Designing a minibinder against a DjlA N-terminal domain-containing protein

A methionine, second from the end of the target sequence, offers a flexible hydrophobic side chain at a largely helical site. The target is a co-chaperone DjlA N-terminal domain-containing protein from Candidatus Marinimicrobia, possibly just one domain of it. All structures and binding outcomes here are computed predictions, with no assay behind them.

Target sequence: MLIKYERAEDAFLAVAWAIVVADRVGSALERNFMHADVKSIALFNDYTEEEYSNMVGAMYMKANQTFLDESGVLIDERVLEMIAAVNDCLNSEDCLEVYRMAVGIACVDELCKEEIELLALLQSGLNIGETDAIEAHKEFKYMI

Starting 64-residue minibinder: SRSEAEIRARLRRIIRNLVRQDPDAQVRVMRELGYPVDTDDPDAFIEYAAGLPPEDFRAVLRAV

Co-folded model of the target and the binder:
């Protein structure tokens, strides 16, 4: 299946969604934090609430149909396809920024095994160097 | 890499968004923290919460 993102915003939202979904124990708090965090990123500064809501709704519907099995679990093969599509959409600077966002969302509460594994896949597929990955985790550890 | 000032500025934006998404959350967080600032001033709350050490900030997230 070919997965393609037209805009950087769509790639960022897809990664944010995947992190939240990977934590099967995740609460409304995680979803609310994810939206609060995403809207704090400069890429999203100029959207009205309605525009943001429309982007999220469209992305969530497609992502749920594409990346989840019937039990609501992320399909490994599809996650790799998603990450490849994110990498194709974003330049290297934005790949680092989406990775930093993903670390923040994953670490907002206790980091689970599924989130750790997804972060490792993102680091590899987005070509995030070890120094940059360490810095992203240090920044968030200091913040939360 | 980001400076501490940039990280805190982003925290302020995140907290402002959280308060906007659920205004009752501010009241719950204030109660959890023991009413450290004036409840009627959301900017005072945002500044206070963004300055918390990590373990106290997690308490804010639990109450939101």
């Amino acid at each position: 299946m070919l997965i393609k993102y037209e805009r950087a915003e769509d790639a960022f939202l897809a990664v944010a969604w995947a992190i939240v979904v990977a934590d099967r124990v995740g609460s409304a708090l995680e979803r609310n934090f994810m939206h609060a965090d995403v809207k704090s990123i400069a890429l999203f500064n100029d959207y009205t609430e309605e525009e943001y809501s429309n982007m999220v709704g469209a992305m969530y519907m497609k992502a749920n149909q594409t990346f989840l099995d019937e039990s609501g679990v992320l399909i490994d093969e599809r996650v790799l396809e998603m990450i490849a599509a994110v990498n194709d959409c974003l330049n290297s600077e934005d790949c680092l920024e989406v990775y930093r966002m993903a670390v923040g969302i994953a670490c907002v509460d206790e980091l689970c095994k599924e989130e750790i594994e997804l972060l490792a896949l993102l680091q590899s597929g987005l070509n995030i160097g070890e120094t940059d990955a360490i810095e992203a985790h240090k920044e968030f550890k200091y913040m939360i | 890499s980001r400076s501490e000032a940039e990280i805190r500025a982003r925290l302020r934006r995140i907290i402002r968004n959280l308060v906007r998404q659920d205004p009752d959350a501010q009241v719950r967080v204030m109660r959890e923290l023991g009413y450290p600032v004036d409840t009627d001033d959301p900017d005072a709350f945002i500044e206070y919460a963004a300055g918390l050490p990590p373990e106290d900030f997690r308490a804010v997230l639990r109450a939101v």

On the binder's first helix, Ile7 and Leu11 meet that methionine, Met143, while Ile14, Asn17 and Leu18 cover the target around Phe33 and Ala36. Binder Arg10 pairs with target Asp37, and the fourth helix reaches target Leu29, Val108 and Ile144. Each mutant is compared with the baseline, the best design so far.

L18G is predicted to impair binding severely. Binder Leu18 rests against target Asn32 and Ala36, and with glycine the complex has no reliable pose. Glycine removes that packing surface and probably loosens the helix too.

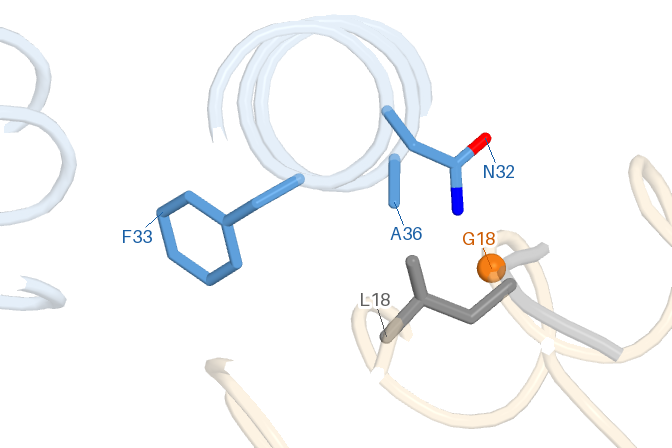
L18G beside target Asn32, Phe33 and Ala36, with the old residue gray, the new one orange and the target blue. Dashes in these pictures mark polar contacts in a single prediction; some don't hold up in repeat predictions, and the text doesn't count them.

N17S, Q21D and P54L together rank far worse. Binder Asn17 and Gln21 hydrogen-bond to the target backbone at Ala36, Gln21 also reaching Asn32 and Lys39, while binder Pro54 only grazes the target. Shorter side chains may miss those bonds, but the mutant cannot be placed confidently and no substitution is isolated.

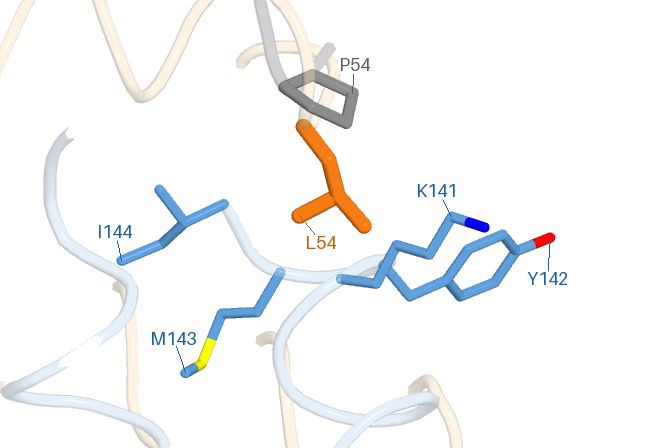
P54L overlaid on the baseline pose, near target Tyr142 and Ile144.

Combining R2N, R13H and Q21N is predicted to be strongly deleterious. In the baseline, binder Arg2 forms a salt bridge with target Glu97, and binder Arg13 bonds to the backbone of target Ser40. All three replacements shorten a polar side chain, which could explain why the docking becomes uncertain.

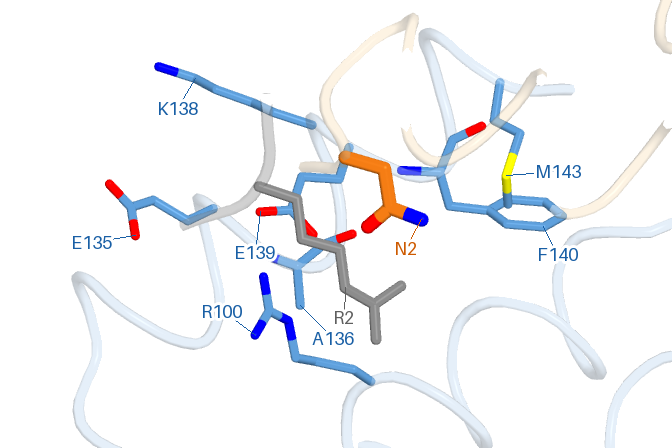
R2N superposed on the baseline, with target Arg100 and Glu139.

R58Y is predicted to improve binding and becomes the baseline. On the fourth helix, tyrosine trades arginine's backbone hydrogen bond at target Ile144 for one at Val108, and packs against both residues. A ring tipped with a hydroxyl plausibly suits this hydrophobic corner, although binder Gln21 loses its bond to target Asn32.

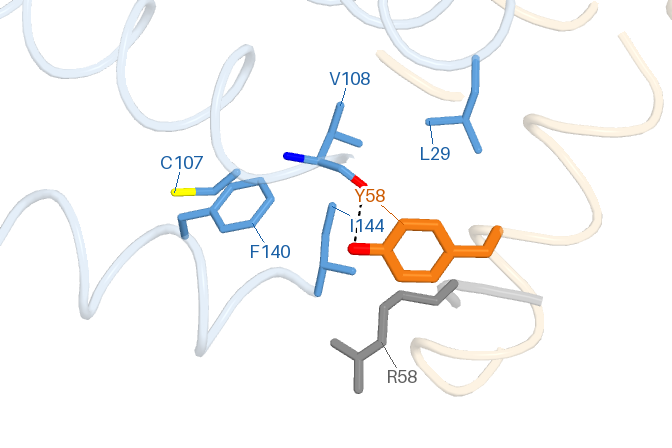
R58Y among target Leu29, Val108 and Ile144.

The mutant carrying E6R, L11V and P54D ranks far worse. Binder Leu11 and Pro54 lie against target Met143 and Ile144 respectively, while binder Glu6 has no steady partner. With three changes and no dependable pose afterward, the cause is unresolved.

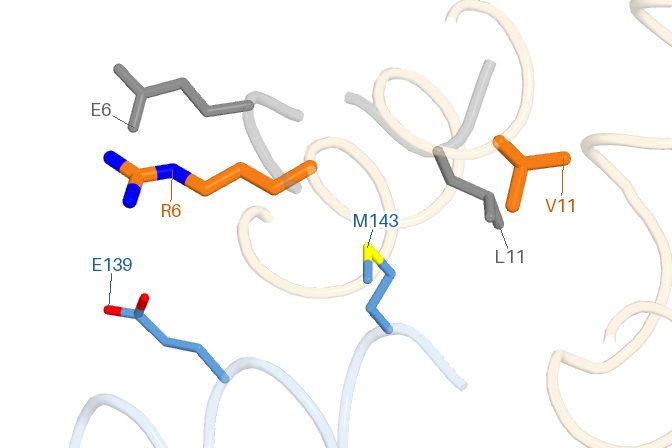
E6R and L11V laid onto the baseline pose, beside target Glu139 and Met143.

L11V alone is predicted to weaken binding. The shorter valine only brushes target Met143, and binder Ile14 loses that methionine too, while binder Tyr58 gives up its bond to target Val108. New contacts from binder Gln21 apparently do not compensate.

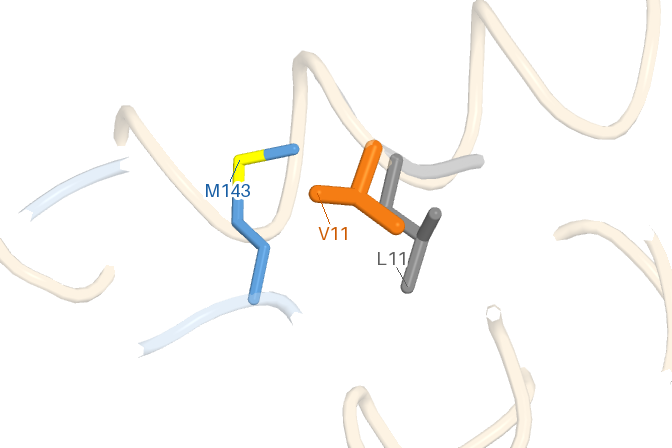
L11V next to target Met143.

I7A ranks worse than the baseline. Binder Ile7 sits against target Tyr142 and Met143, whereas alanine meets Glu139 instead. Binder Ile14 again leaves the methionine, so poorer hydrophobic coverage there is a likely cost.

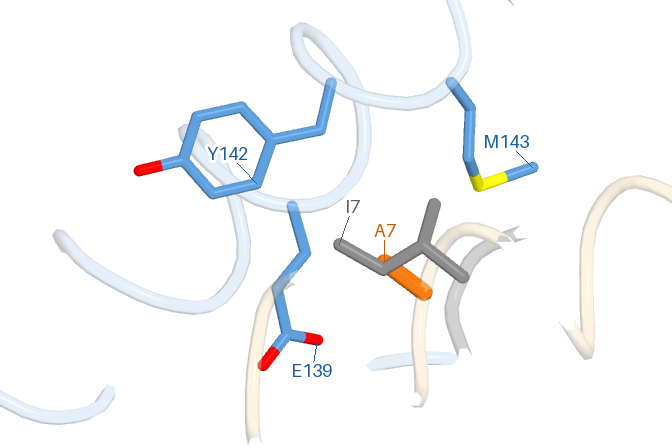
I7A with target Glu139, Tyr142 and Met143.

E6R by itself is predicted to impair binding greatly. Binder Glu6 has no persistent target contact, and the arginine mutant has no convincing placement, so the contacts offer no explanation. This charge reversal could, however, account for much of the earlier triple mutant's decline.

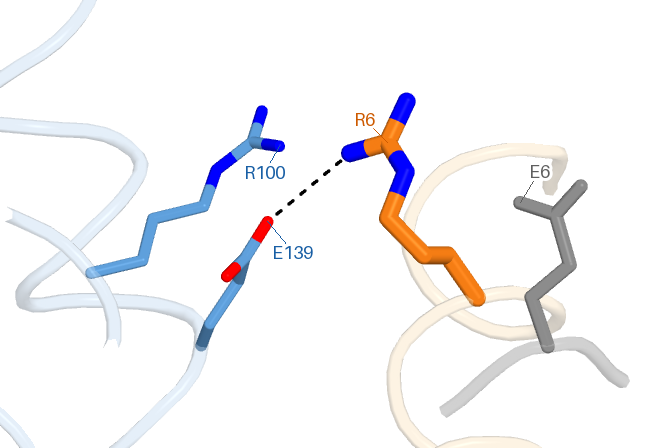
E6R near target Arg100 and Glu139.

R8T is predicted to be deleterious. Binder Arg8 skims target Met143, and threonine makes no steady contact. Binder Ile7 and Ile14 also lose target Tyr142 and Met143 respectively, perhaps because a beta-branched residue disturbs the first helix.

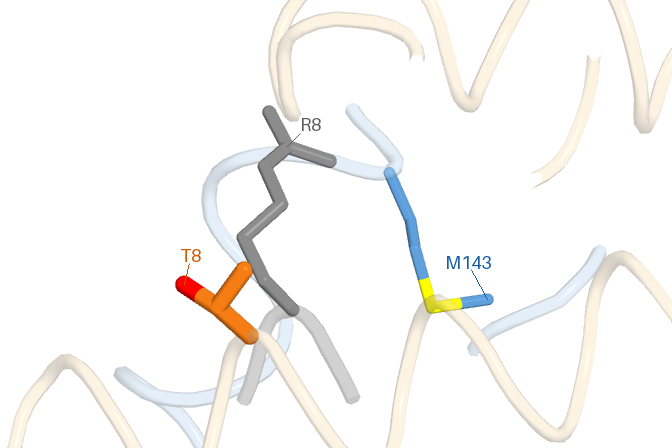
R8T beside target Met143.

Together, L11V, I15R and Y58K are predicted to strengthen binding, and all three enter the baseline. Binder Val11 now packs against target Tyr142 and Met143, and the new Arg15 lightly touches the target's C-terminal residues, where isoleucine had no steady contact. Binder Lys58 keeps target Ile144 but loses Val108, while binder Leu18 gains target Phe33. Since L11V alone ranks worse, the gain seems to need one or both companions.

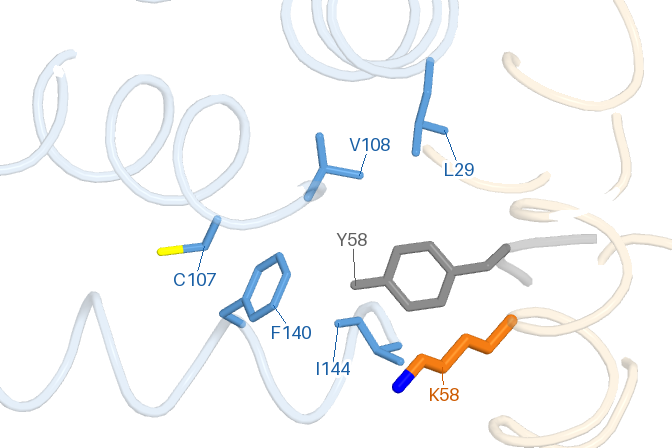
Y58K with target Leu29, Val108 and Ile144.

E4I, L18R and L61I in combination rank much worse. Binder Glu4 hydrogen-bonds to target Tyr142, binder Leu18 covers target Phe33 and Ala36, and binder Leu61 meets target Leu29. Isoleucine cannot replace that bond, and arginine brings charge to a nonpolar patch. Either might explain the lack of a reliable pose, and L61I may contribute.

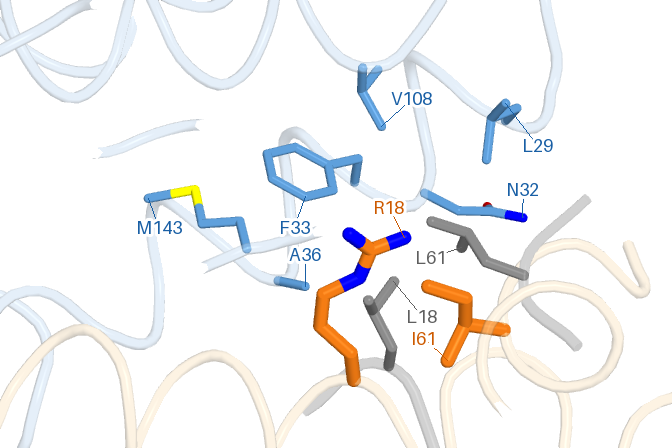
L18R and L61I overlaid on the baseline, near target Leu29, Phe33 and Ala36.

I7Y is predicted to weaken binding sharply. Binder Ile7 now lies against target Glu139 and Tyr142, and with tyrosine no clear binding mode emerges. The ring may simply be too large for the space.

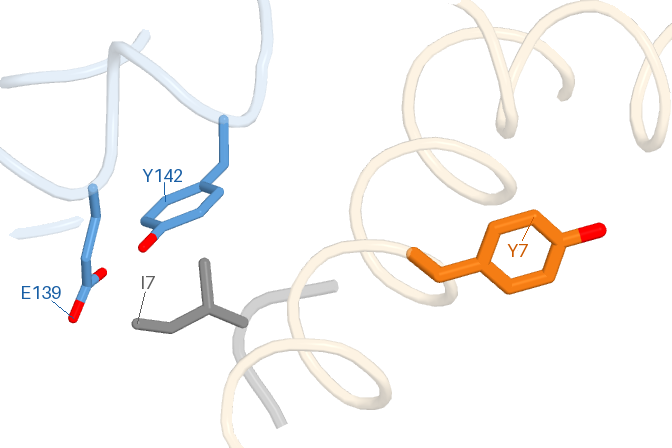
I7Y placed on the baseline pose, beside target Glu139 and Tyr142.

The set E6R, Q26Y and P54D is predicted to be beneficial and is carried forward. Binder Arg6 gains a salt bridge to target Glu139 despite lying near target Arg100, while binder Arg2 lets go of target Glu97 and Arg100. Position 26, on the second helix, still has no steady contact, and position 54 shifts its light touch from target Ile144 to Tyr142. Binder Arg15 and Lys58 gain bonds to the backbone of target Tyr142 and Ile144 respectively. No single substitution earns the credit, but the effect of E6R evidently depends on context.

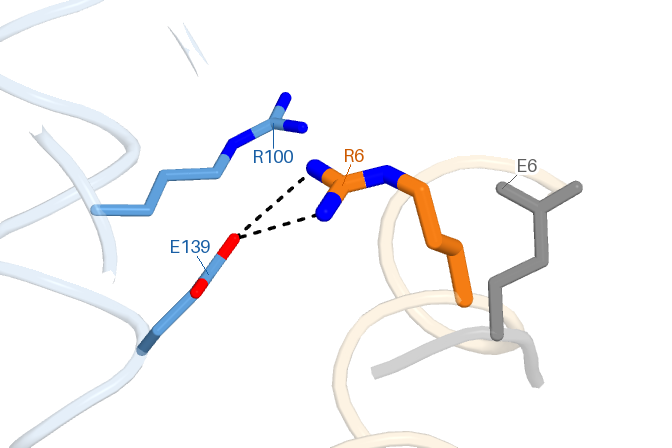
E6R with target Arg100 and Glu139.

With R13L, L18W and K58S, the design ranks far worse. Leucine cannot make binder Arg13's bond to target Ser40, serine is probably too short to reach target Ile144 as lysine does, and tryptophan may crowd target Phe33 and Ala36. The pose is too uncertain to distinguish these possibilities.

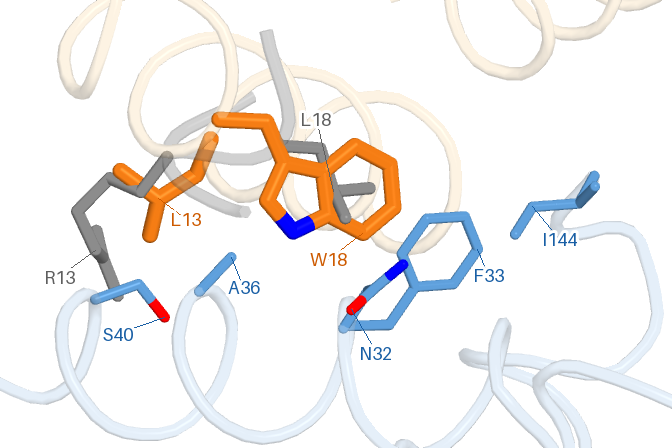
L18W and R13L near target Phe33, Ala36 and Ser40.

I7A, made on this baseline, is predicted to improve binding and is kept. Alanine retains target Glu139 and gives up Tyr142, which does not itself explain a gain. Unlike before, isoleucine here has no Met143 packing to lose, so trimming it may cost less.

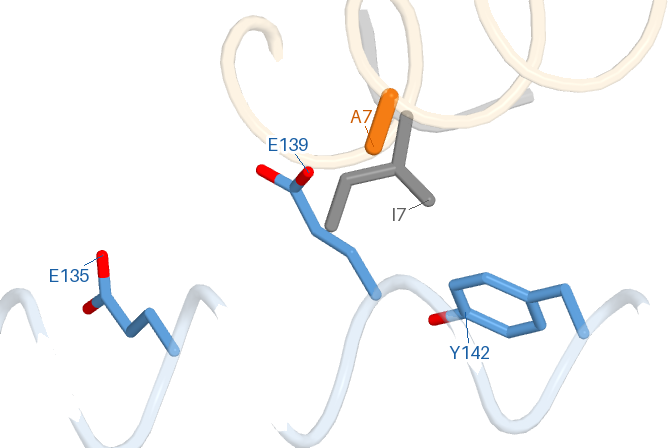
I7A beside target Glu135, Glu139 and Tyr142.

N17W is predicted to be highly deleterious. Binder Asn17 both touches target Ala36 and bonds to its backbone, and the tryptophan mutant cannot be docked with confidence. A bulky indole probably cannot fit where the compact amide does.

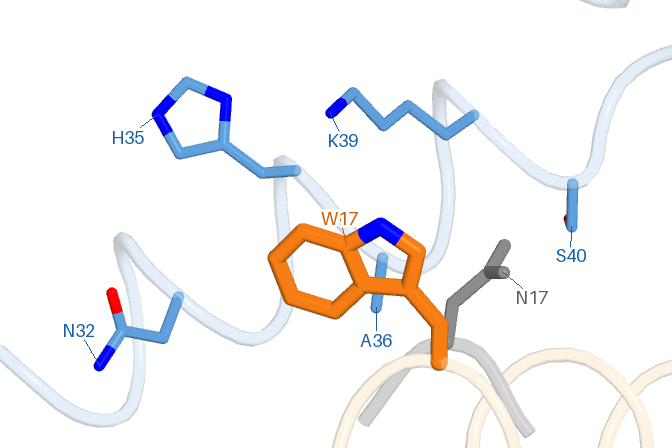
N17W among target His35, Ala36 and Lys39.

R13F ranks much worse. Binder Arg13 lies along target Ser40 and hydrogen-bonds to its backbone. Phenylalanine has no side-chain donor, a plausible reason why the mutant finds no dependable pose.

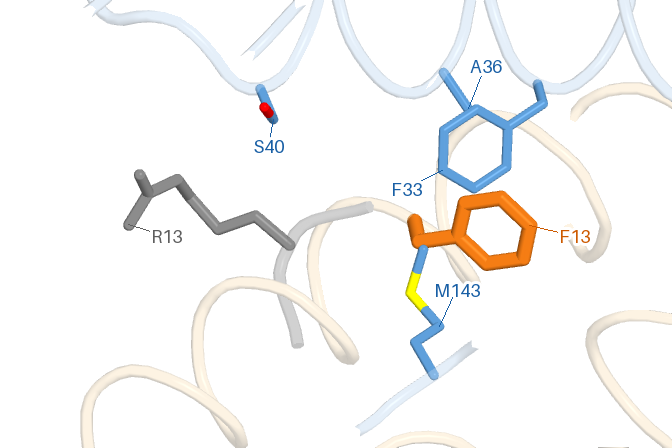
R13F superposed on the baseline, near target Ala36 and Ser40.

L18A is predicted to impair binding heavily. Where leucine covers target Phe33 and Ala36, alanine only grazes Ala36, and binder Arg13, Gln21 and Lys58 lose packing as well, though Gln21 gains a backbone bond. Because alanine favors helices, this suggests that missing bulk also matters in L18G.

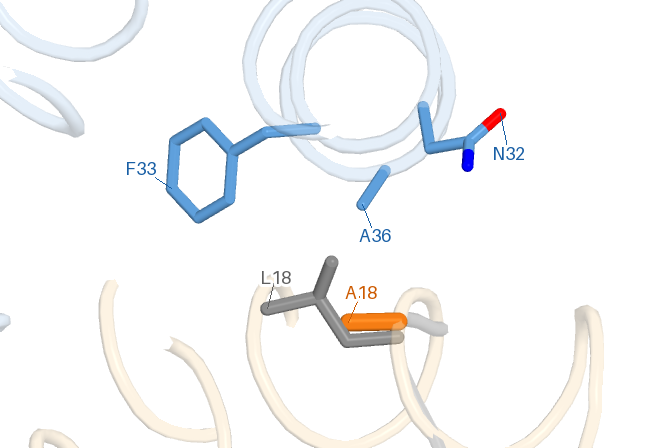
L18A with target Asn32, Phe33 and Ala36.

V11M, I14L and D54I jointly rank far worse. Binder positions 11 and 54 keep target Met143 and Tyr142 respectively, but leucine at 14 holds only target Phe33 and Asp37, losing Ala36 and Met143. Binder Arg15 also loses its bond to target Tyr142. Isoleucine's shape may be what bridges the two parts of the site, though I14L is not tested alone.

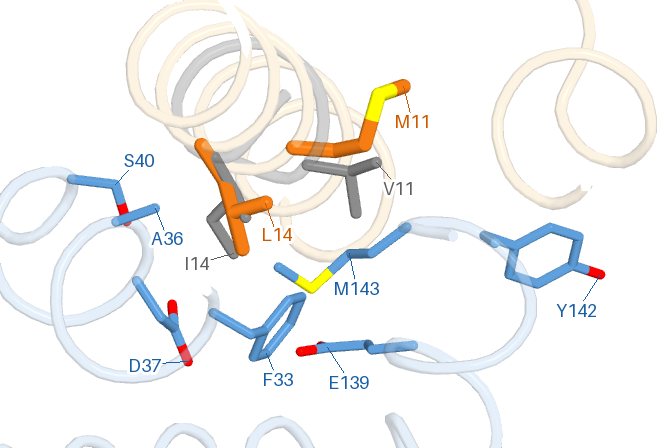
I14L and V11M amid target Phe33, Ala36, Asp37 and Met143.

The best design overall carries E6R, I7A, L11V, I15R, Q26Y, P54D and R58K. It ranks far better than the start, and its interface is predicted with confidence.

Final sequence: SRSEARARARVRRIRRNLVRQDPDAYVRVMRELGYPVDTDDPDAFIEYAAGLPDEDFKAVLRAV

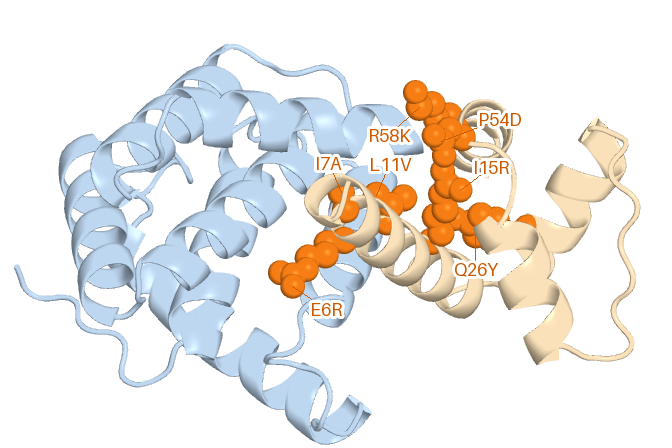
The final complex, with the target pale blue, the binder pale orange and side chains that differ from the start as orange spheres.

The predictions favor a first helix with a closely fitted aliphatic center: Leu18 on target Phe33 and Ala36, Ile14 spanning that patch and Met143, and Val11, in its final surroundings, on the methionine. Polar binder residues flank it, with Arg10 paired to target Asp37, and Arg13, Asn17 and Gln21 bonding to the backbone of target Ser40, Ala36 and Asn32 respectively.

Around the target's C terminus, the favored design bonds binder Glu4 and Arg15 to target Tyr142, while binder Lys58 lies on target Met143 and Ile144 and bonds to the Lys141 backbone. Binder Leu61 meets target Leu29, and binder Arg62 bonds to the backbone of target Val108.

The predictions argue against shrinking binder Leu18 or placing aromatic rings at 7, 13 or 17, and less directly against charge or extra bulk at 18. E6R, I7A and L11V each rank worse alone on an earlier baseline yet belong to the best design, so they are favored only in suitable company.